# Minibinder mutations against a ribosomal protein/NADH dehydrogenase domain-containing protein

The target is a eukaryotic ribosomal protein/NADH dehydrogenase domain-containing protein.

Target sequence: MAWTGTLSRSVKEIRFLFCQSSPASFAAREFVKKNYAEIKSRNPSVPFLVRECSGVQPQLWARYEMGVERCVNLDGLTEAQIDRKLQELAKIGESAKAK

Starting binder: GKEEIERLADAFIESLKNGQTIIAEINLYDFLIFKVGLDPETAKEFVEEFMKEVKNASEEEMKKEFLEFAKEVLKEAQ

Structure prediction before any mutation:
């Protein structure tokens, strides 16, 4: 995931929220399992937080400058689609900083 | 320190008790990558192996295994 090298310049924090067992959160769980080590090692200053809660729909949050946040619902998405959503959140932060 | 490693072991065990397997694995990754200094691929191998070893362990066995695991990976890094 070459794009993750710029994450520290675009977001202040990434959060995943999902259920530890539900099928609706399966792709989110798998995405985190497969990618956490690389993303965190490439972006050590960016908190990459995970919360496992019973009964929640899978969600991806990004926090930006000035406390601005954005949420993406991950229900129904594949791992590849989740990857693209994270890229979109990073692009939003890059666009805001370019101003 | 030995006290920091014991705190990590207790947090790992607590996460598993709450059914929060991904959080437990993430805590191991943070330790292996930032405290030990492993590359991501090596860290993944260690986490997978350790999770297999503790799958059916009691809490007391998990703590013993965690402390031994931490000692081994710190030696391998040095």
């Amino acid at each position: 995931m070459a794009w993750t090298g710029t994450l520290s310049r675009s977001v202040k924090e990434i959060r995943f929220l999902f259920c530890q067992s539900s099928p609706a959160s399966f792709a989110a769980r798998e995405f985190v399992k497969k990618n956490y080590a690389e993303i965190k090692s490439r972006n050590p200053s960016v908190p990459f937080l995970v919360r496992e809660c019973s009964g929640v729909q899978p969600q991806l949050w990004a926090r930006y400058e000035m406390g601005v946040e954005r949420c993406v619902n991950l229900d129904g998405l594949t791992e590849a689609q989740i990857d693209r959503k994270l890229q979109e959140l990073a692009k939003i932060g890059e666009s805001a900083k370019a101003k | 320190g030995k006290e920091e490693i014991e705190r990590l072991a207790d947090a790992f065990i607590e996460s598993l008790k709450n059914g929060q397997t991904i959080i437990a694995e993430i805590n191991l990754y943070d330790f292996l990558i930032f405290k030990v200094g492993l590359d991501p691929e090596t860290a993944k191998e260690f986490v997978e192996e350790f999770m297999k070893e503790v799958k059916n362990a009691s809490e007391e066995e998990m703590k013993k295994e965690f402390l031994e695991f931490a000692k081994e990976v710190l030696k391998e890094a040095q």

Every structure and binding effect described here is predicted by computation, not measured.

## Trial 1: I23R and F34Y

Predicted affinity decreases with I23R and F34Y. In the starting binder, I23 lies against target V50 and E52, and F34 against target K40 and P44. Both replacements are more polar, but the variant has no reliable pose to show which matters.

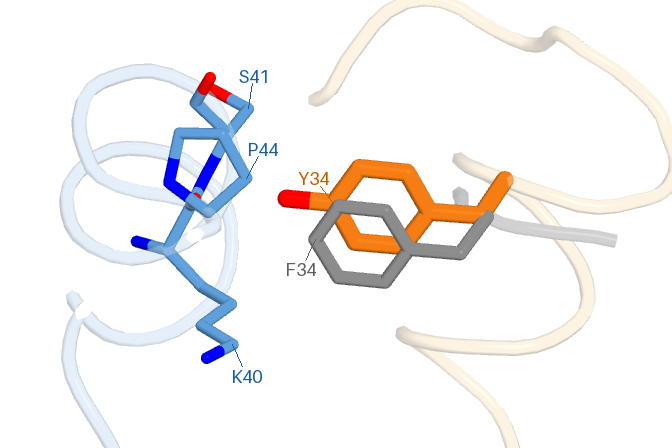
F34Y near target K40, S41 and P44, with the old side chain gray, the new one orange and target residues blue. The close-ups each come from a single predicted structure, whose polar contacts are dashed; the text counts only contacts that most of the models share.

## Trial 2: I22V

I22V improves the modelled interface and becomes the current lead. In the binder's second helix, valine keeps isoleucine's packing against target F18, V32, K33 and E52, plus the backbone hydrogen bond to E52, and adds target R29. The smaller side chain may seat more comfortably, although contacts with target S41 and E38 disappear elsewhere.

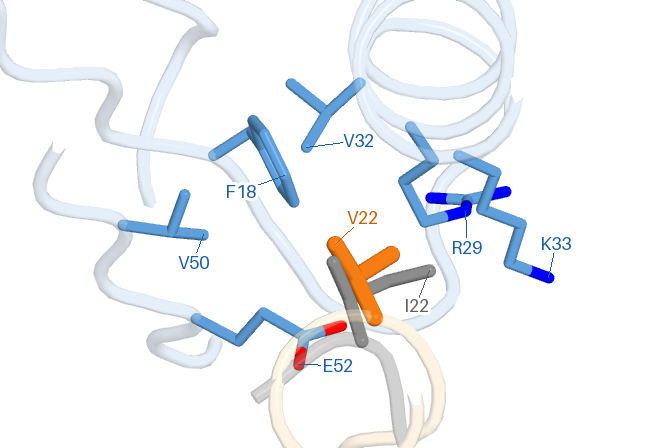
I22V among target F18, R29, V32, K33, V50 and E52.

## Trial 3: F34D

With F34D, predicted affinity decreases. The ring's packing on target K40 and P44 gives way to a salt bridge with K40, which binder D30 also forms. Meanwhile, binder I33 and P40 leave target A37, and binder K44 loses its hydrogen bond to target K34. The charge pairs apparently fail to compensate here.

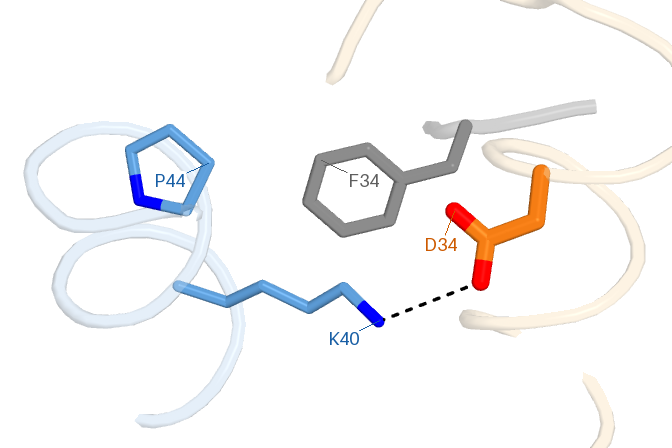
F34D beside target K40 and P44.

## Trial 4: I26S

The modelled interface deteriorates with I26S. Isoleucine spans target Y36 and V50, whereas serine reaches only Y36. Binder V22 and I23 pick up V50, but a small polar residue probably covers this hydrophobic patch poorly.

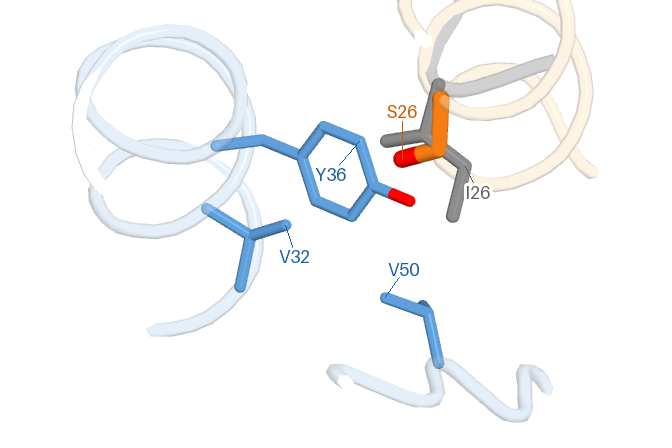
I26S with target V32, Y36 and V50.

## Trial 5: I26W and Y29V

Combining I26W and Y29V decreases predicted affinity sharply. No dependable pose remains to replace binder I26's contacts with target Y36 and V50, or binder Y29's with Y36 and A37. Tryptophan may crowd the site, or valine may fall short.

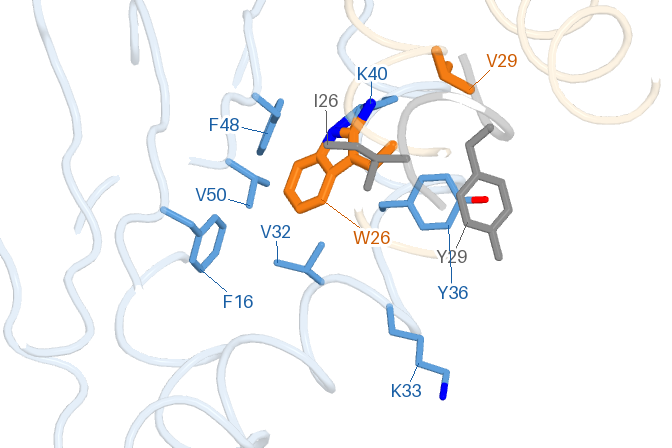
I26W and Y29V with target F16, V32, K33, Y36, K40, F48 and V50.

## Trial 6: G19I

G19I makes the modelled interface deteriorate markedly. This binder loop glycine only grazes target Q20 and E52. Isoleucine gains packing on target Q20, while binder K44 slips off target A37. Those changes hardly explain the loss, so the branched side chain may be straining the loop.

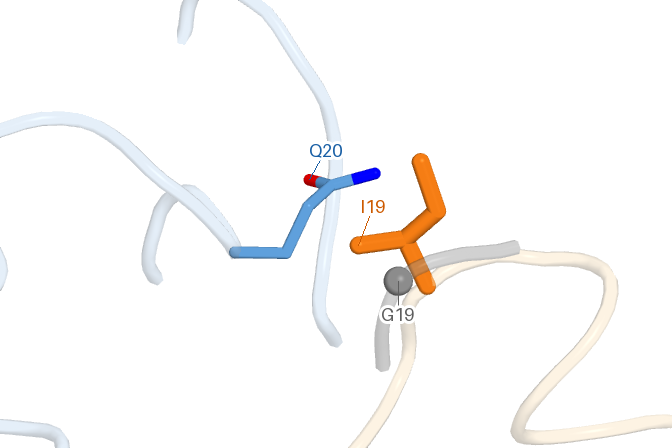
G19I next to target Q20.

## Trial 7: I23T and Y29L

Predicted affinity increases with I23T and Y29L, and both join the current lead. Threonine keeps the backbone hydrogen bond to target E52 and swaps packing on it for a further hydrogen bond, a natural role for a hydroxyl beside a carboxylate. Leucine preserves tyrosine's contacts with target Y36 and A37. Either mutation could be responsible.

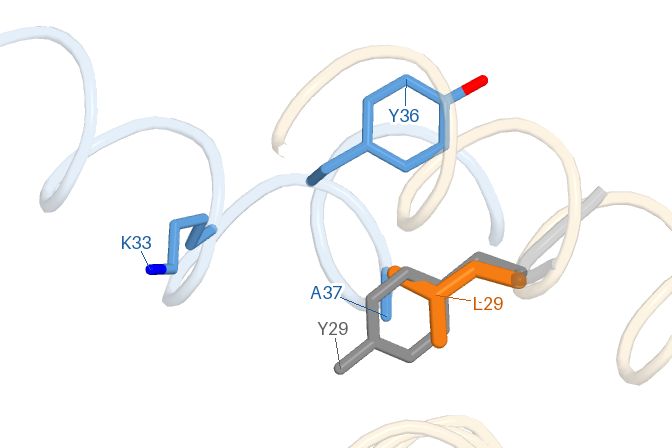
Y29L near target K33, Y36 and A37.

## Trial 8: V22W and D30N

V22W with D30N brings a steep decrease in predicted affinity and leaves the pose uncertain. Tryptophan may be too large for valine's niche by target F18 and V32. Asparagine also removes the charge from binder D30, which hydrogen-bonds to target Y36 in the lead, so the cause is unresolved.

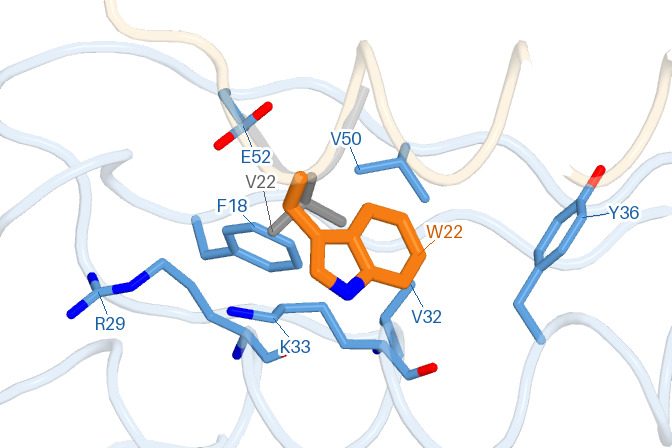
V22W, laid onto the earlier design's pose, with target F18, R29, V32, K33, Y36, V50 and E52.

## Trial 9: V22D

The modelled interface deteriorates severely under V22D, and no convincing pose emerges. Aspartate is close to valine in size, which suggests a chemical mismatch: a negative charge against hydrophobic target F18 and V32, with acidic target E52 alongside.

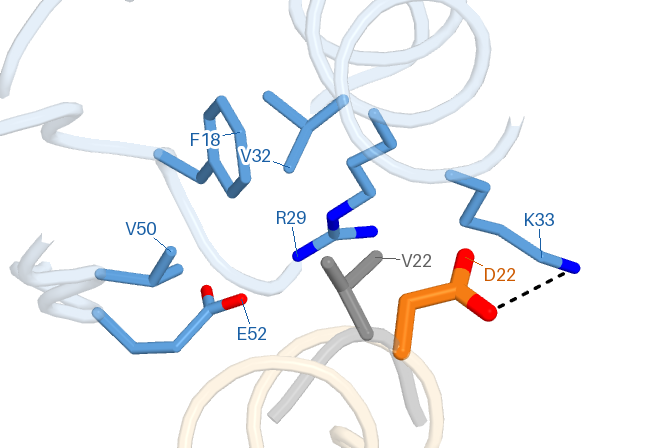
V22D among target F18, R29, V32, K33, V50 and E52.

## Trial 10: D30P and I33E

Together, D30P and I33E greatly decrease predicted affinity, with no trustworthy pose. Proline cannot make aspartate's hydrogen bond to target Y36 and may distort the binder's helix. Glutamate puts a charge where isoleucine rests on target A37. Either could be disruptive.

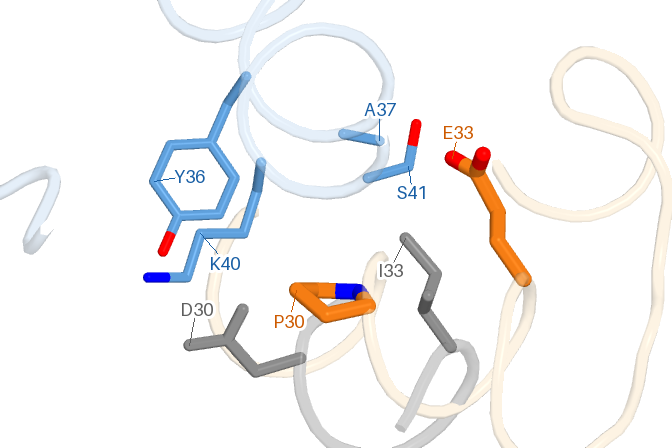
D30P and I33E facing target Y36, A37, K40 and S41.

## Trial 11: E25S

E25S leaves predicted affinity essentially unchanged and is not kept. Glutamate merely brushes target K33, and serine makes no lasting contact, so the position seems peripheral. Elsewhere, binder K44 gains packing on target K34, while binder V22 loses its hydrogen bond to target E52.

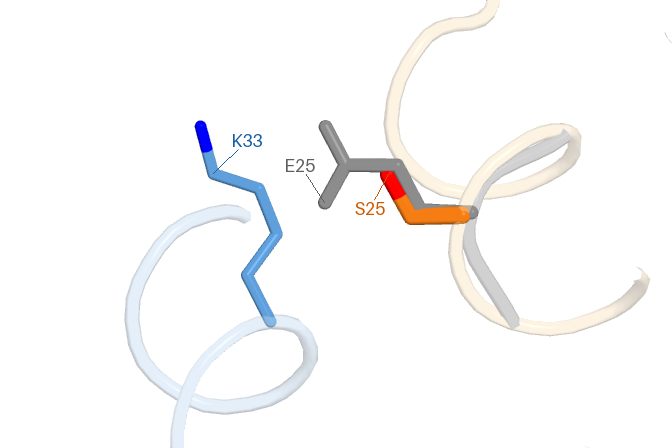
E25S near target K33.

## Trial 12: G19E and I26T

The modelled interface holds about level with G19E and I26T, so the lead stands. Glutamate, like glycine, only skims target Q20 and E52. Threonine keeps target Y36 but gives up V50, which binder V22 picks up. Serine also lost V50, so threonine's extra methyl may matter, though the partner mutation and newer lead cloud that comparison.

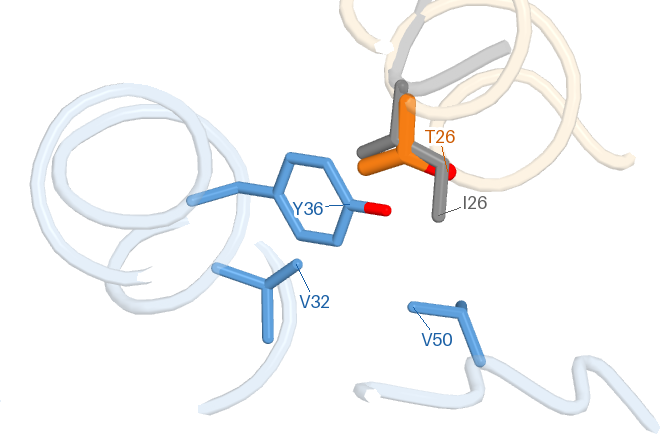
I26T with target V32, Y36 and V50.

## Trial 13: P40F and K44L

A large decrease in predicted affinity follows P40F and K44L, both in the binder's third helix. Phenylalanine still touches target A37, but leucine loses lysine's contact with A37 and its hydrogen bond to the target K34 backbone. Binder L29 also leaves target Y36 and A37, and binder F34 leaves target P44. Added bulk or the missing bond may shift the binder.

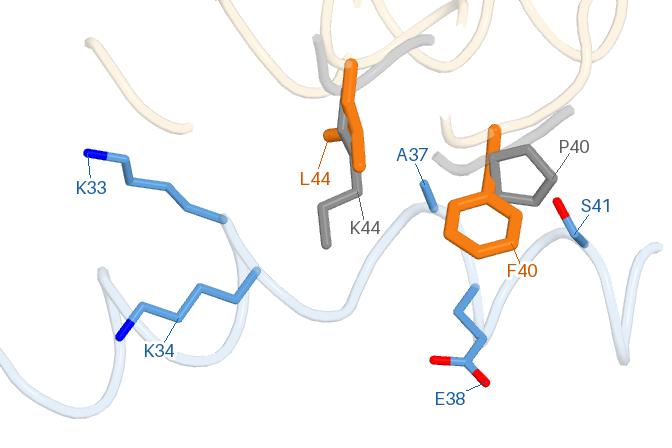
P40F and K44L with target K33, K34, A37, E38 and S41.

## Trial 14: G19S and E25Y

Predicted affinity barely moves with G19S and E25Y, and neither is adopted. Serine and tyrosine turn glancing contacts into packing on target Q20 and K33, respectively. Binder I26 gains target V32, and binder F34 trades target P44 for S41, but binder L29 loses target Y36 and A37. The gains and losses may cancel.

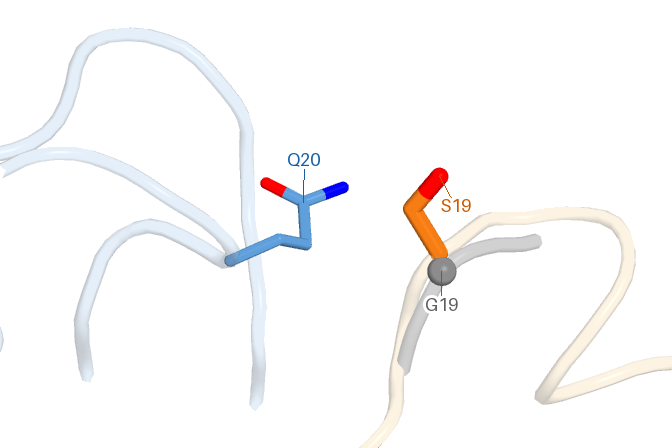
G19S next to target Q20.

## Trial 15: Q20R and P40A

Q20R and P40A improve the modelled interface, and both enter the current lead. Like glutamine, the loop arginine packs on target E52 and hydrogen-bonds to its backbone. Alanine keeps proline's contact with target A37. These unchanged contacts do not explain the gain. Positive charge near E52 might help, as might a more relaxed third helix.

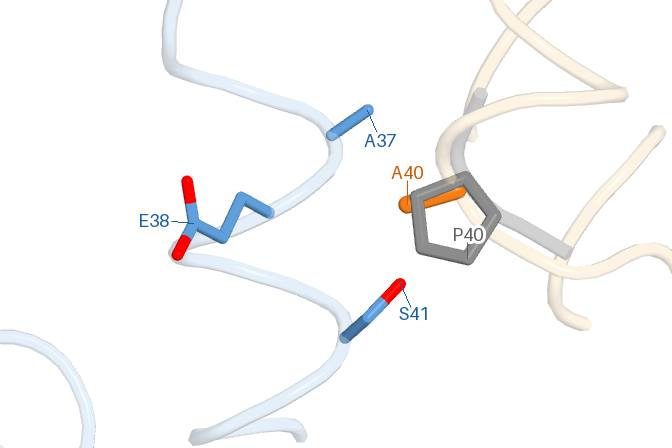
P40A beside target A37, E38 and S41.

## Trial 16: G19P

G19P decreases predicted affinity substantially. Proline loses even glycine's faint target contacts, neighboring R20 loses its hydrogen bond to the target E52 backbone, and binder K44 leaves target A37. A rigid ring plausibly keeps the loop from the shape it needs.

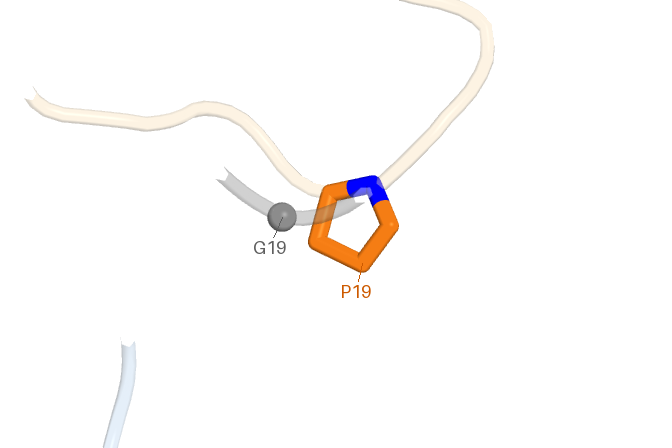
G19P, with no target residue close enough to be drawn.

## Trial 17: I26V and F34D

With I26V and F34D, the modelled interface is roughly unchanged, and the lead stays. Valine retains target Y36 and V50. Aspartate again exchanges ring packing for a salt bridge to target K40, which binder D30 and I33 now also engage. Unlike in trial 3, the contacts with target A37 and K34 survive, perhaps because of I26V or the intervening mutations.

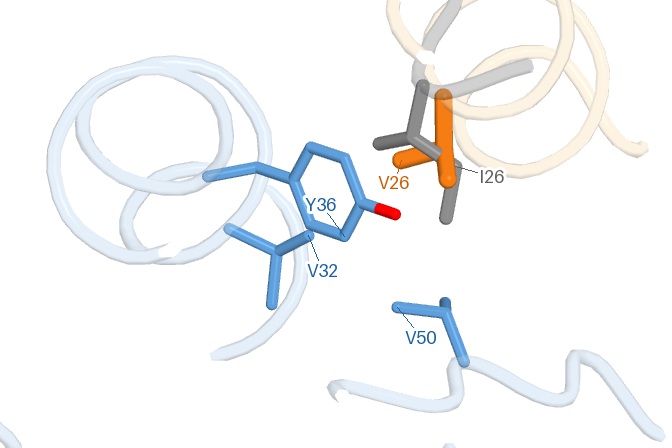
I26V with target V32, Y36 and V50.

## What the predictions favor

The best design comes from trial 15 and carries Q20R, I22V, I23T, Y29L and P40A. Its interface is confidently modelled, and its predicted affinity is far higher than that of the starting binder.

Final binder: GKEEIERLADAFIESLKNGRTVTAEINLLDFLIFKVGLDAETAKEFVEEFMKEVKNASEEEMKKEFLEFAKEVLKEAQ

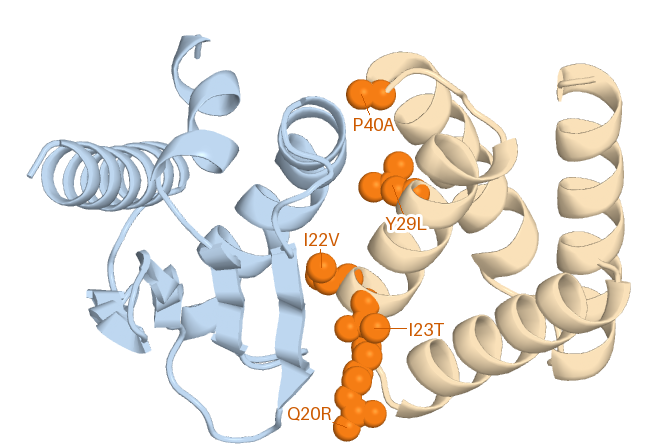
The final complex, with the target pale blue, the binder pale orange and side chains that differ from the start as orange spheres.

The predictions favor a compact hydrophobic residue at binder position 22, against target F18 and V32, and hydrogen bonds to target E52 from binder positions 20, 22 and 23. Arginine at 20 and threonine at 23 fit well, though each was tested only alongside another mutation.

Along the target helix bearing Y36 and A37, the favored design places aliphatic side chains at binder positions 26, 29 and 33, with a small alanine at 40. Binder D30 hydrogen-bonds to target Y36, and binder K44 to the target K34 backbone. Phenylalanine is the safer choice at binder 34, covering target K40 and P44, since aspartate is tolerated in only one context. Binder position 25 appears permissive.

On the binder, the predictions argue against aspartate at 22, serine at 26, and isoleucine or proline at 19, where glycine, serine and glutamate are tolerated. Tryptophan at 22 or 26, arginine at 23, proline at 30, glutamate at 33, phenylalanine at 40 and leucine at 44 also warrant caution, although each appeared only in a pair.